Designing a nanobody against ribonuclease P protein component 2

This site on ribonuclease P protein component 2 poses a problem of mixed chemistry: its helices and strands expose aliphatic and aromatic side chains right beside lysine and arginine. A binder must shield the nonpolar surface from water while leaving each charged group either solvated or paired. All structures and outcomes here are computed predictions, not laboratory measurements.

Target sequence: MEQYKKLKILSPTLREKERYISFKIISEEPVVYSDLESVIWSTLLEFYGELGMSQMSLRIVKNLYNENGQTSVIKCNNKSVPKVIAGLGLITRLGESRVVFKILKVSGTIKSLNLK

Starting nanobody: QVQLQESGGGLVQPGSSLRLSCAASGFTDGYSLQHWVRQAPGKGPEWVSIIDNEDDRTNYATSVKGRFSISRDNPSKTLYLQMNSLRPEDSAVYYCARLTVTVDDEDLPVKIKYYRGQGTQVTVSS

Predicted complex (target, then binder):
Amino acid sequence: MEQYKKLKILSPTLREKERYISFKIISEEPVVYSDLESVIWSTLLEFYGELGMSQMSLRIVKNLYNENGQTSVIKCNNKSVPKVIAGLGLITRLGESRVVFKILKVSGTIKSLNLK
Amino acid sequence: QVQLQESGGGLVQPGSSLRLSCAASGFTDGYSLQHWVRQAPGKGPEWVSIIDNEDDRTNYATSVKGRFSISRDNPSKTLYLQMNSLRPEDSAVYYCARLTVTVDDEDLPVKIKYYRGQGTQVTVSS
Repeated sequence: MEQYKKLKILSPTLREKERYISFKIISEEPVVYSDLESVIWSTLLEFYGELGMSQMSLRIVKNLYNENGQTSVIKCNNKSVPKVIAGLGLITRLGESRVVFKILKVSGTIKSLNLK
Repeated sequence: QVQLQESGGGLVQPGSSLRLSCAASGFTDGYSLQHWVRQAPGKGPEWVSIIDNEDDRTNYATSVKGRFSISRDNPSKTLYLQMNSLRPEDSAVYYCARLTVTVDDEDLPVKIKYYRGQGTQVTVSS
């Protein structure tokens, strides 16, 4: 209880800044969310290891996944953005399908991503 | 002008060793993942090993862990892959690659560039 209150009153300079990365999934077959989440986690875990992965505060924003448009959003801390983007750039397969992740925008807020 | 040039491939017998080299030129400083990717005929690309330029952190695909070793030499701007105990399933074209990412903190402009060399053939056959 008190720990949550102290976290809320911390100055912005003491908190890690959050960033949102929007991207398009270009693939041979449309990708479903569960497969997307699995390939991102497994690939980044394999490349960066458990410690590197834990330092990213990485979360895929499930409610912003657009199946028809094949776009999605990842949240992570600001210092990890280059590593997350680099890790996404290394993903070339999802199962038997070839895939490419095209970065659309990086922003401090979901609103500034200009999602449809 | 950015260039990546692989060398050191060849035809060897199972159990042999090879060392691949990748000379890099024209790159500016920034965060980068330097890595080896291989592609066998009729298969998709497979990452092999990765080293970042910040802490020289390395990682390996499970299929090569314990047999392959990635390293960098900053003065010569060369990336290496030492391949030991080679197997027929290691036969592929090996590409040296570099992913660079630059992000300004406040305005969040992102520059992402992927570079790959022409590849060097490794064939492991008895």

Numbering runs sequentially along each chain, without an antibody scheme. Initially, the binder's CDR1 lies against target Pro82, Lys83 and Ala86, and its CDR2 meets target Phe47 and Leu90. CDR3 covers the target helix around Ile85 and extends to the neighbouring strands, Lys17 and Arg19. Each mutant is made from, and compared with, the best binder so far, called the reference.

1. I112Y, in CDR3, leaves predicted binding about the same. Tyrosine keeps the isoleucine's contacts with target Ile85 and Ile103 and adds a hydrogen bond to the backbone of target Phe101, while binder Asp52 gains a salt bridge to target Lys83. New polar contacts may only repay the cost of shedding water. The starting design remains the reference.

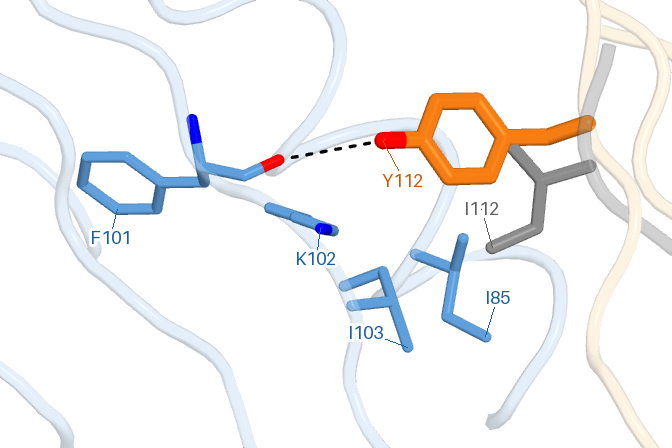
I112Y near target Ile85, Phe101 and Ile103, with the old side chain gray, the new one orange and target residues blue. Dashes in these pictures mark polar contacts in a single prediction; only those that persist from model to model count as bonds in the text.

2. T102E, in CDR3, ranks level with the reference and is not kept. Neither threonine nor glutamate holds a steady contact with the target. Elsewhere, binder Glu54 meets target Lys83 and binder Val110 leaves target Val106, with no evident net effect.

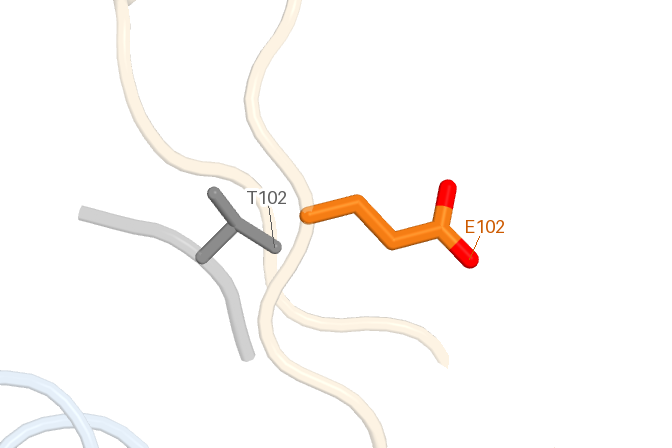
T102E, with the old binder laid onto the new pose and no target residue close enough to draw.

3. S32A in CDR1 and E106D in CDR3 are together expected neither to help nor to hurt. Binder position 32 has no stable partner before or after. Shortening binder Glu106 removes its salt bridge to target Lys17, which suggests that this pair contributes little. The reference stands.

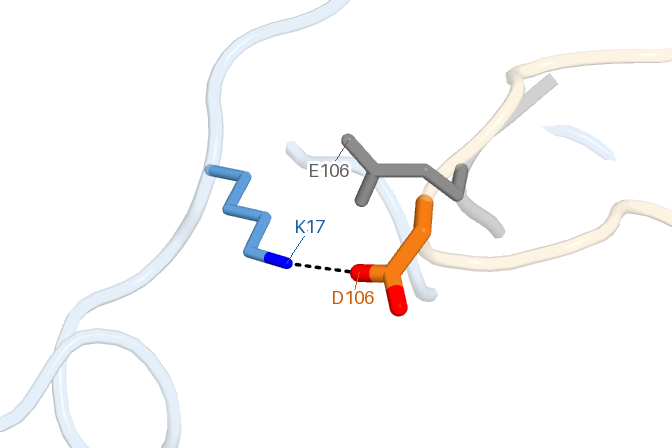
E106D shown with target Lys17.

4. V101I with D105E, both in CDR3, makes little difference to predicted binding, and neither is kept. Isoleucine covers target Pro82, Ile85 and Ala86 just as valine does. The backbone hydrogen bond to target Arg19 passes from binder residue 105 to Glu106, and binder Pro109 replaces Val110 against target Val106, so the loop seems mostly to trade contacts.

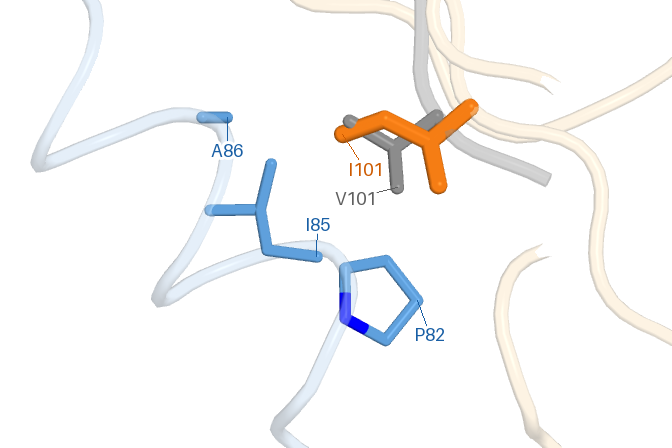
V101I against target Pro82, Ile85 and Ala86.

5. R57Y in CDR2, combined with D105E, is predicted to strengthen binding. Arginine only grazes target Tyr48, whereas tyrosine lies against target Phe47, Tyr48 and Gly49. Binder residue 105 loses its backbone hydrogen bond to target Arg19. An aromatic ring meeting an aromatic patch is the likelier source of the gain, although this mutant alone cannot separate the mutations. Both enter the reference.

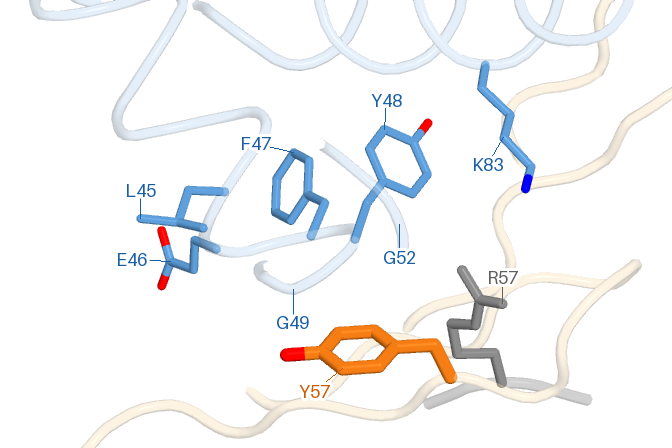
R57Y beside target Phe47, Tyr48, Gly49 and their neighbours.

6. L33M in CDR1 with L99G in CDR3 ranks far lower and is discarded. In the reference, binder Leu33 touches target Tyr48, Ala86 and Leu90, and binder Leu99 touches target Ala86, Gly89 and Leu90. The mutant cannot be placed reliably on the target. Glycine probably leaves a cavity and methionine may fit less snugly, but their shares of the loss are unknown.

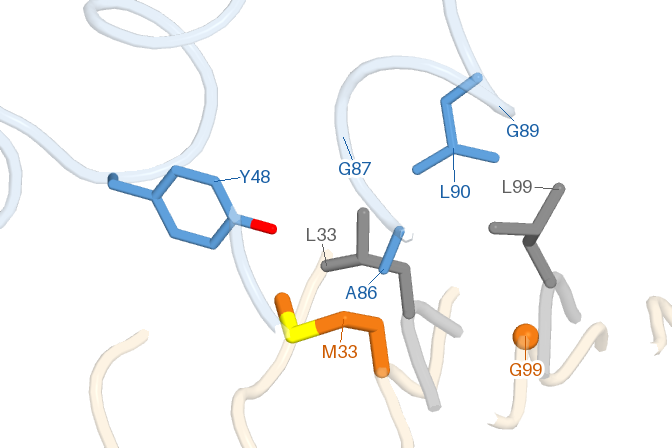
L33M and L99G with target Tyr48, Ala86, Gly89 and Leu90.

7. D107T, in CDR3, is predicted to weaken binding and is dropped. Aspartate rests against target Val81 and forms a salt bridge with target Arg19; threonine holds neither. The pose also shifts, separating binder His35 from target Leu90 and binder Tyr57 from target Phe47. The cost may therefore reflect this wider movement as well as the missing charge.

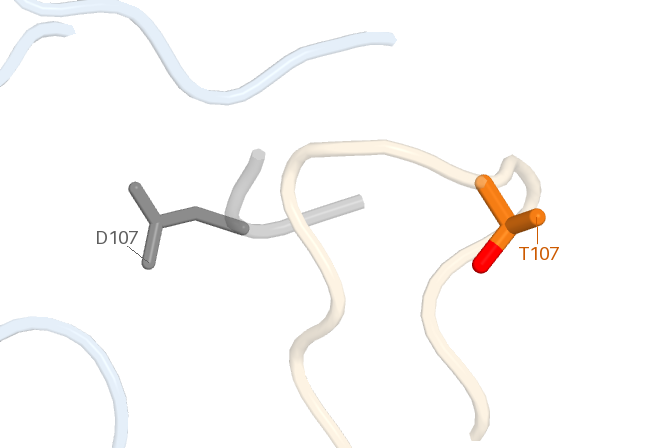
D107T, with the old binder overlaid on the new pose and no target residue within drawing range.

8. The CDR2 mutant E54D is predicted to bind more tightly and becomes the reference. Both acids touch target Lys83 and form a salt bridge with it, so the contacts do not explain the gain. One possibility is that the shorter aspartate gives up less freedom of motion when it pairs.

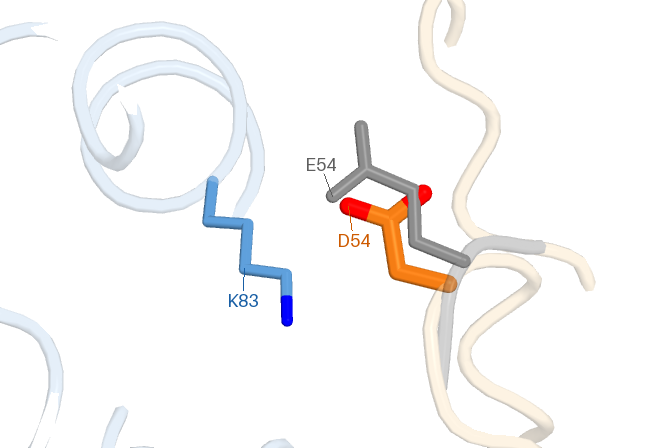
E54D next to target Lys83.

9. D55E, also in CDR2, makes the design much less likely to bind, by the model. The salt bridge to target Lys83 survives, but binder His35, Asp52 and Tyr57 lose contact with target Leu90, Tyr48 and Gly49, respectively. The extra methylene may displace its neighbours at a cost that new contacts elsewhere do not repay. Binder Asp55 stays.

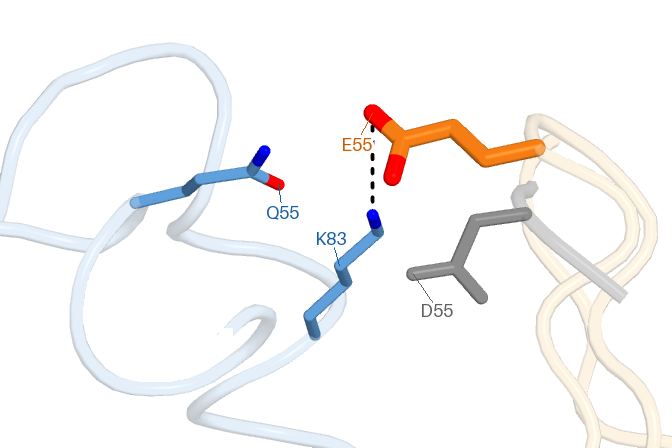
D55E with target Gln55 and Lys83.

10. Y57R, which restores the original CDR2 residue, is expected to hurt greatly. Arginine touches target Phe47 and Tyr48 and hydrogen bonds to the Phe47 backbone, but lacks tyrosine's contact with target Gly49. Binder Asp52 also leaves target Tyr48, and binder Asp107 loses its salt bridge. Because binder Glu105 is unchanged, this mutant isolates the value of the tyrosine, which is retained.

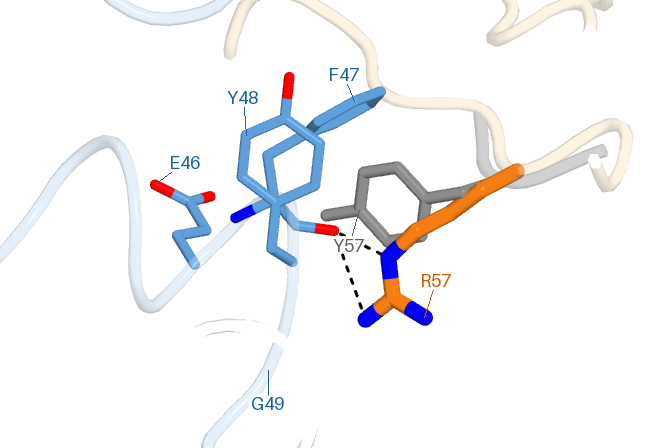
Y57R near target Phe47, Tyr48 and Gly49, with the old binder laid onto the new pose.

11. D52Q in CDR2 with V101L in CDR3 ranks far below the reference and is set aside. Binder Asp52 had touched target Tyr48 and paired with target Lys83, while binder Val101 had covered target Pro82, Ile85 and Ala86. No trustworthy pose emerges for the mutant. Lost charge, crowding by leucine, or both could be responsible.

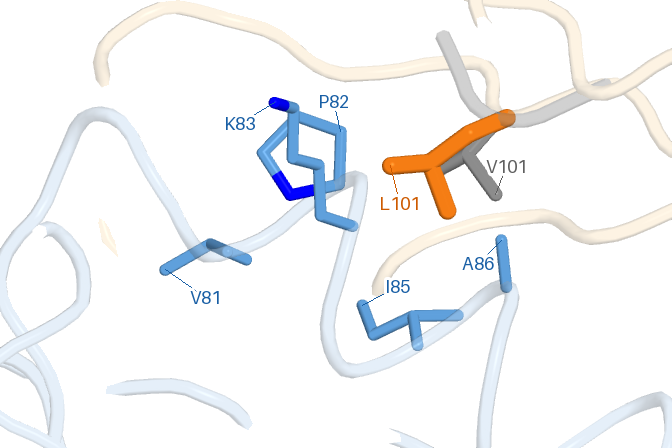
V101L by target Pro82, Ile85 and Ala86, with the mutant laid onto the earlier design's pose.

12. D55E in CDR2 with V110P in CDR3 is predicted to weaken binding sharply. Proline reaches target Ile85, Ile103 and Val106, where valine has no steady contact. Binder Glu55 keeps the salt bridge to target Lys83, but binder His35 and Asp52 lose the same contacts as in mutant 9. The proline evidently fails to rescue D55E, and neither is kept.

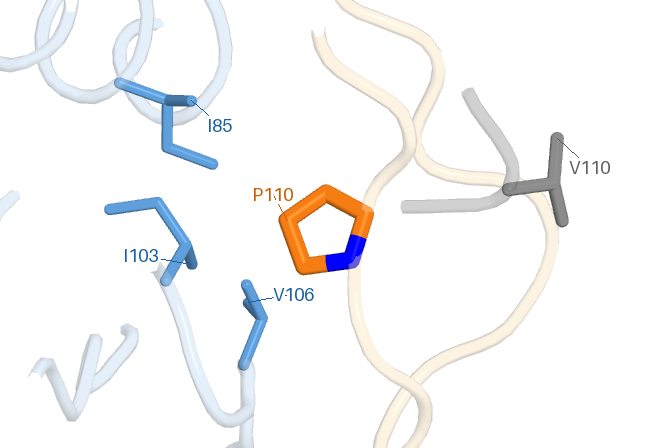
V110P with target Ile85, Ile103 and Val106, the old binder overlaid on the new pose.

13. E106D, now alone, has no clear effect on predicted binding and is not adopted. Glutamate's backbone hydrogen bond to target Arg19 gives way to glancing contact with target Arg19 and Val106. As in mutant 3, the length of this CDR3 acid seems unimportant.

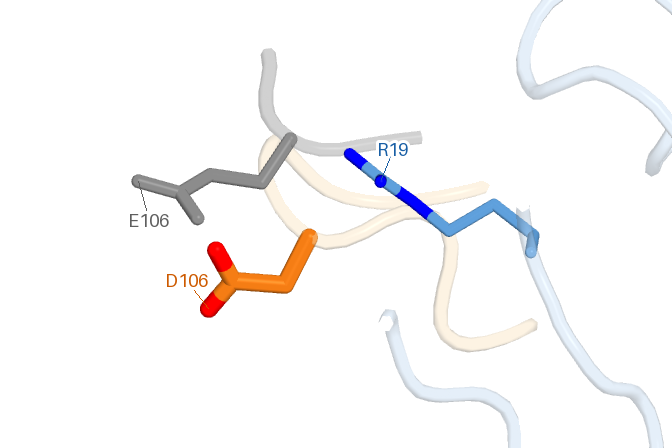
E106D beside target Arg19.

14. With L33W in CDR1, the model finds binding far less likely. Leucine fits among target Tyr48, Ala86 and Leu90, whereas the tryptophan mutant has no dependable pose. The indole is probably too large for this space, however well its hydrophobicity suits the surroundings. The reference keeps leucine.

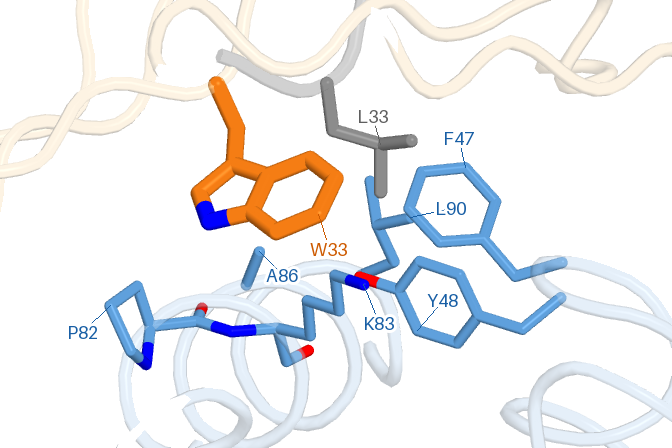
L33W among target Phe47, Tyr48, Ala86 and Leu90.

15. Y57F, in CDR2, ranks about the same as the reference. Phenylalanine preserves the contacts with target Phe47, Tyr48 and Gly49. Taken with the arginine result, this suggests that the ring does the work and the hydroxyl is dispensable. Tyrosine remains in place.

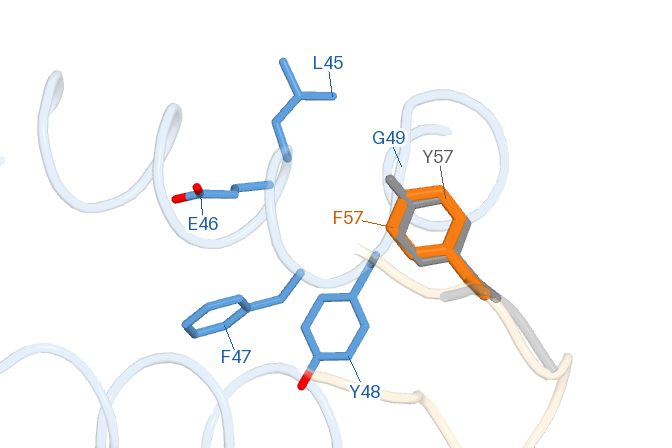
Y57F against target Phe47, Tyr48 and Gly49.

16. P109D, in CDR3, is expected to help and joins the reference. Proline touches target Ile85 and Val106, while aspartate has no steady partner. However, binder Leu108 now meets target Arg19 and Ser107, and binder Val110 meets target Ile85. Replacing the rigid proline may let these neighbours settle better, even though binder Asp107 gives up its salt bridge to target Arg19.

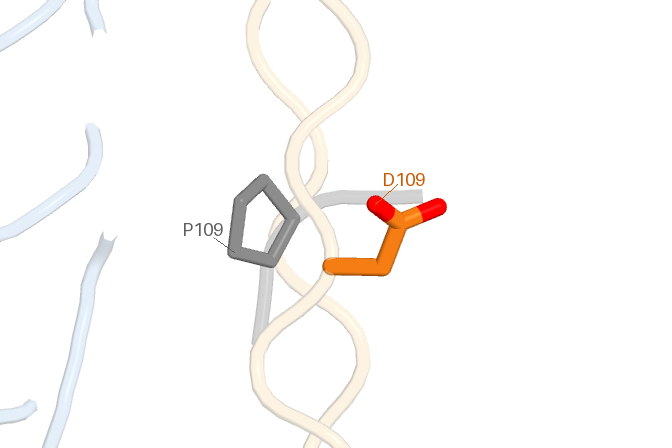
P109D, with the old binder laid onto the new pose and no target residue near enough to show.

17. Y57R, made in the updated reference, is predicted to bind more weakly. Arginine again hydrogen bonds to the backbone of target Phe47 and misses target Gly49. Binder Leu33, His35 and Trp47 also separate from target Tyr48, Leu90 and Glu46, respectively. The ring appears to help seat the surrounding interface, and tyrosine stays.

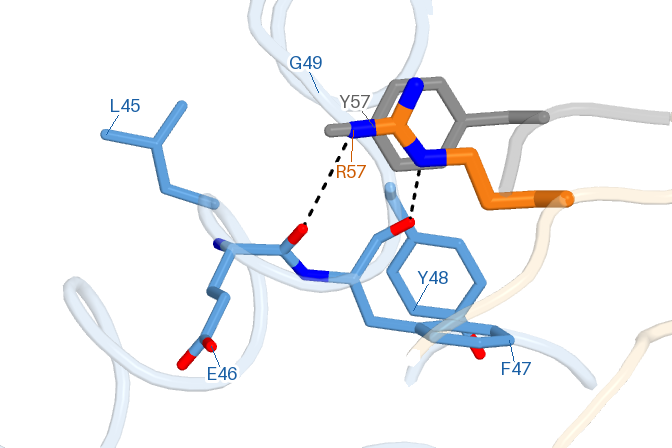
Y57R with target Glu46, Phe47, Tyr48 and Gly49.

18. D55N in CDR2 with L99Y in CDR3 leaves predicted binding essentially unchanged. Binder Asp55 only brushes target Lys83 in this reference, and asparagine is similarly peripheral. Tyrosine takes over leucine's contacts with target Ala86, Gly89 and Leu90, suggesting room for a ring here, though the mutations could offset each other. Neither is carried forward.

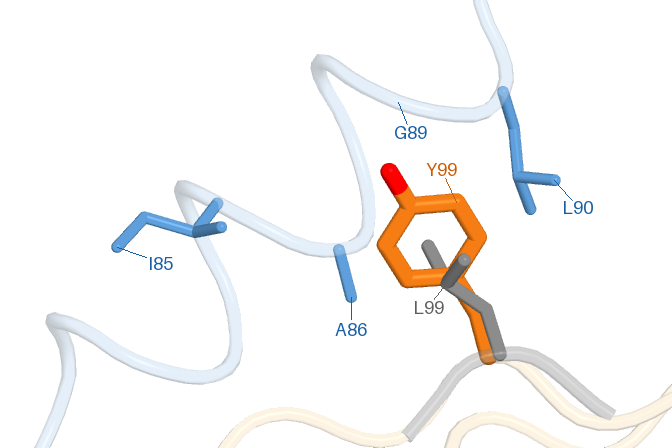
L99Y over target Ile85, Ala86, Gly89 and Leu90.

The best design is mutant 16, which carries E54D, R57Y, D105E and P109D. It ranks far higher than the start, and its interface is modelled with confidence.

Final sequence: QVQLQESGGGLVQPGSSLRLSCAASGFTDGYSLQHWVRQAPGKGPEWVSIIDNDDDYTNYATSVKGRFSISRDNPSKTLYLQMNSLRPEDSAVYYCARLTVTVDEEDLDVKIKYYRGQGTQVTVSS

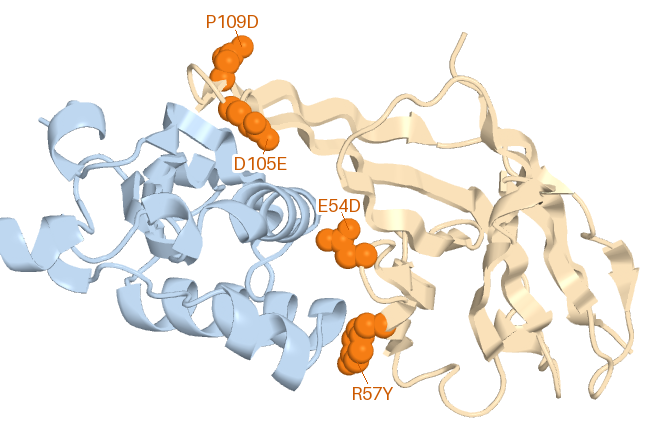
The final complex, with the target pale blue, the binder pale orange and side chains that differ from the start as orange spheres.

The predictions favor a closely fitted nonpolar core over the target helix from Pro82 to Leu90, supplied mainly by binder Tyr31, Leu33, Leu99 and Val101. Leucine suits position 33, while isoleucine at 101 and tyrosine at 99 appear tolerable in the pairs tried. Binder Leu108, Val110 and Ile112 extend this cover toward the target's strands, with aspartate preferred to proline at binder position 109.

Beside that core, the predictions favor tyrosine or phenylalanine at binder position 57, against target Phe47, Tyr48 and Gly49. Target Lys83 pairs with binder Asp52 and Asp54, and the shorter acid is preferred at 54. The binder changes to avoid are tryptophan at 33, glutamate at 55, arginine at 57 and threonine at 107, along with the pairs L33M with L99G and D52Q with V101L. Overall, the model appears to reward side chains that preserve the fit around target Tyr48 and Leu90 more than those that merely add a hydrogen bond.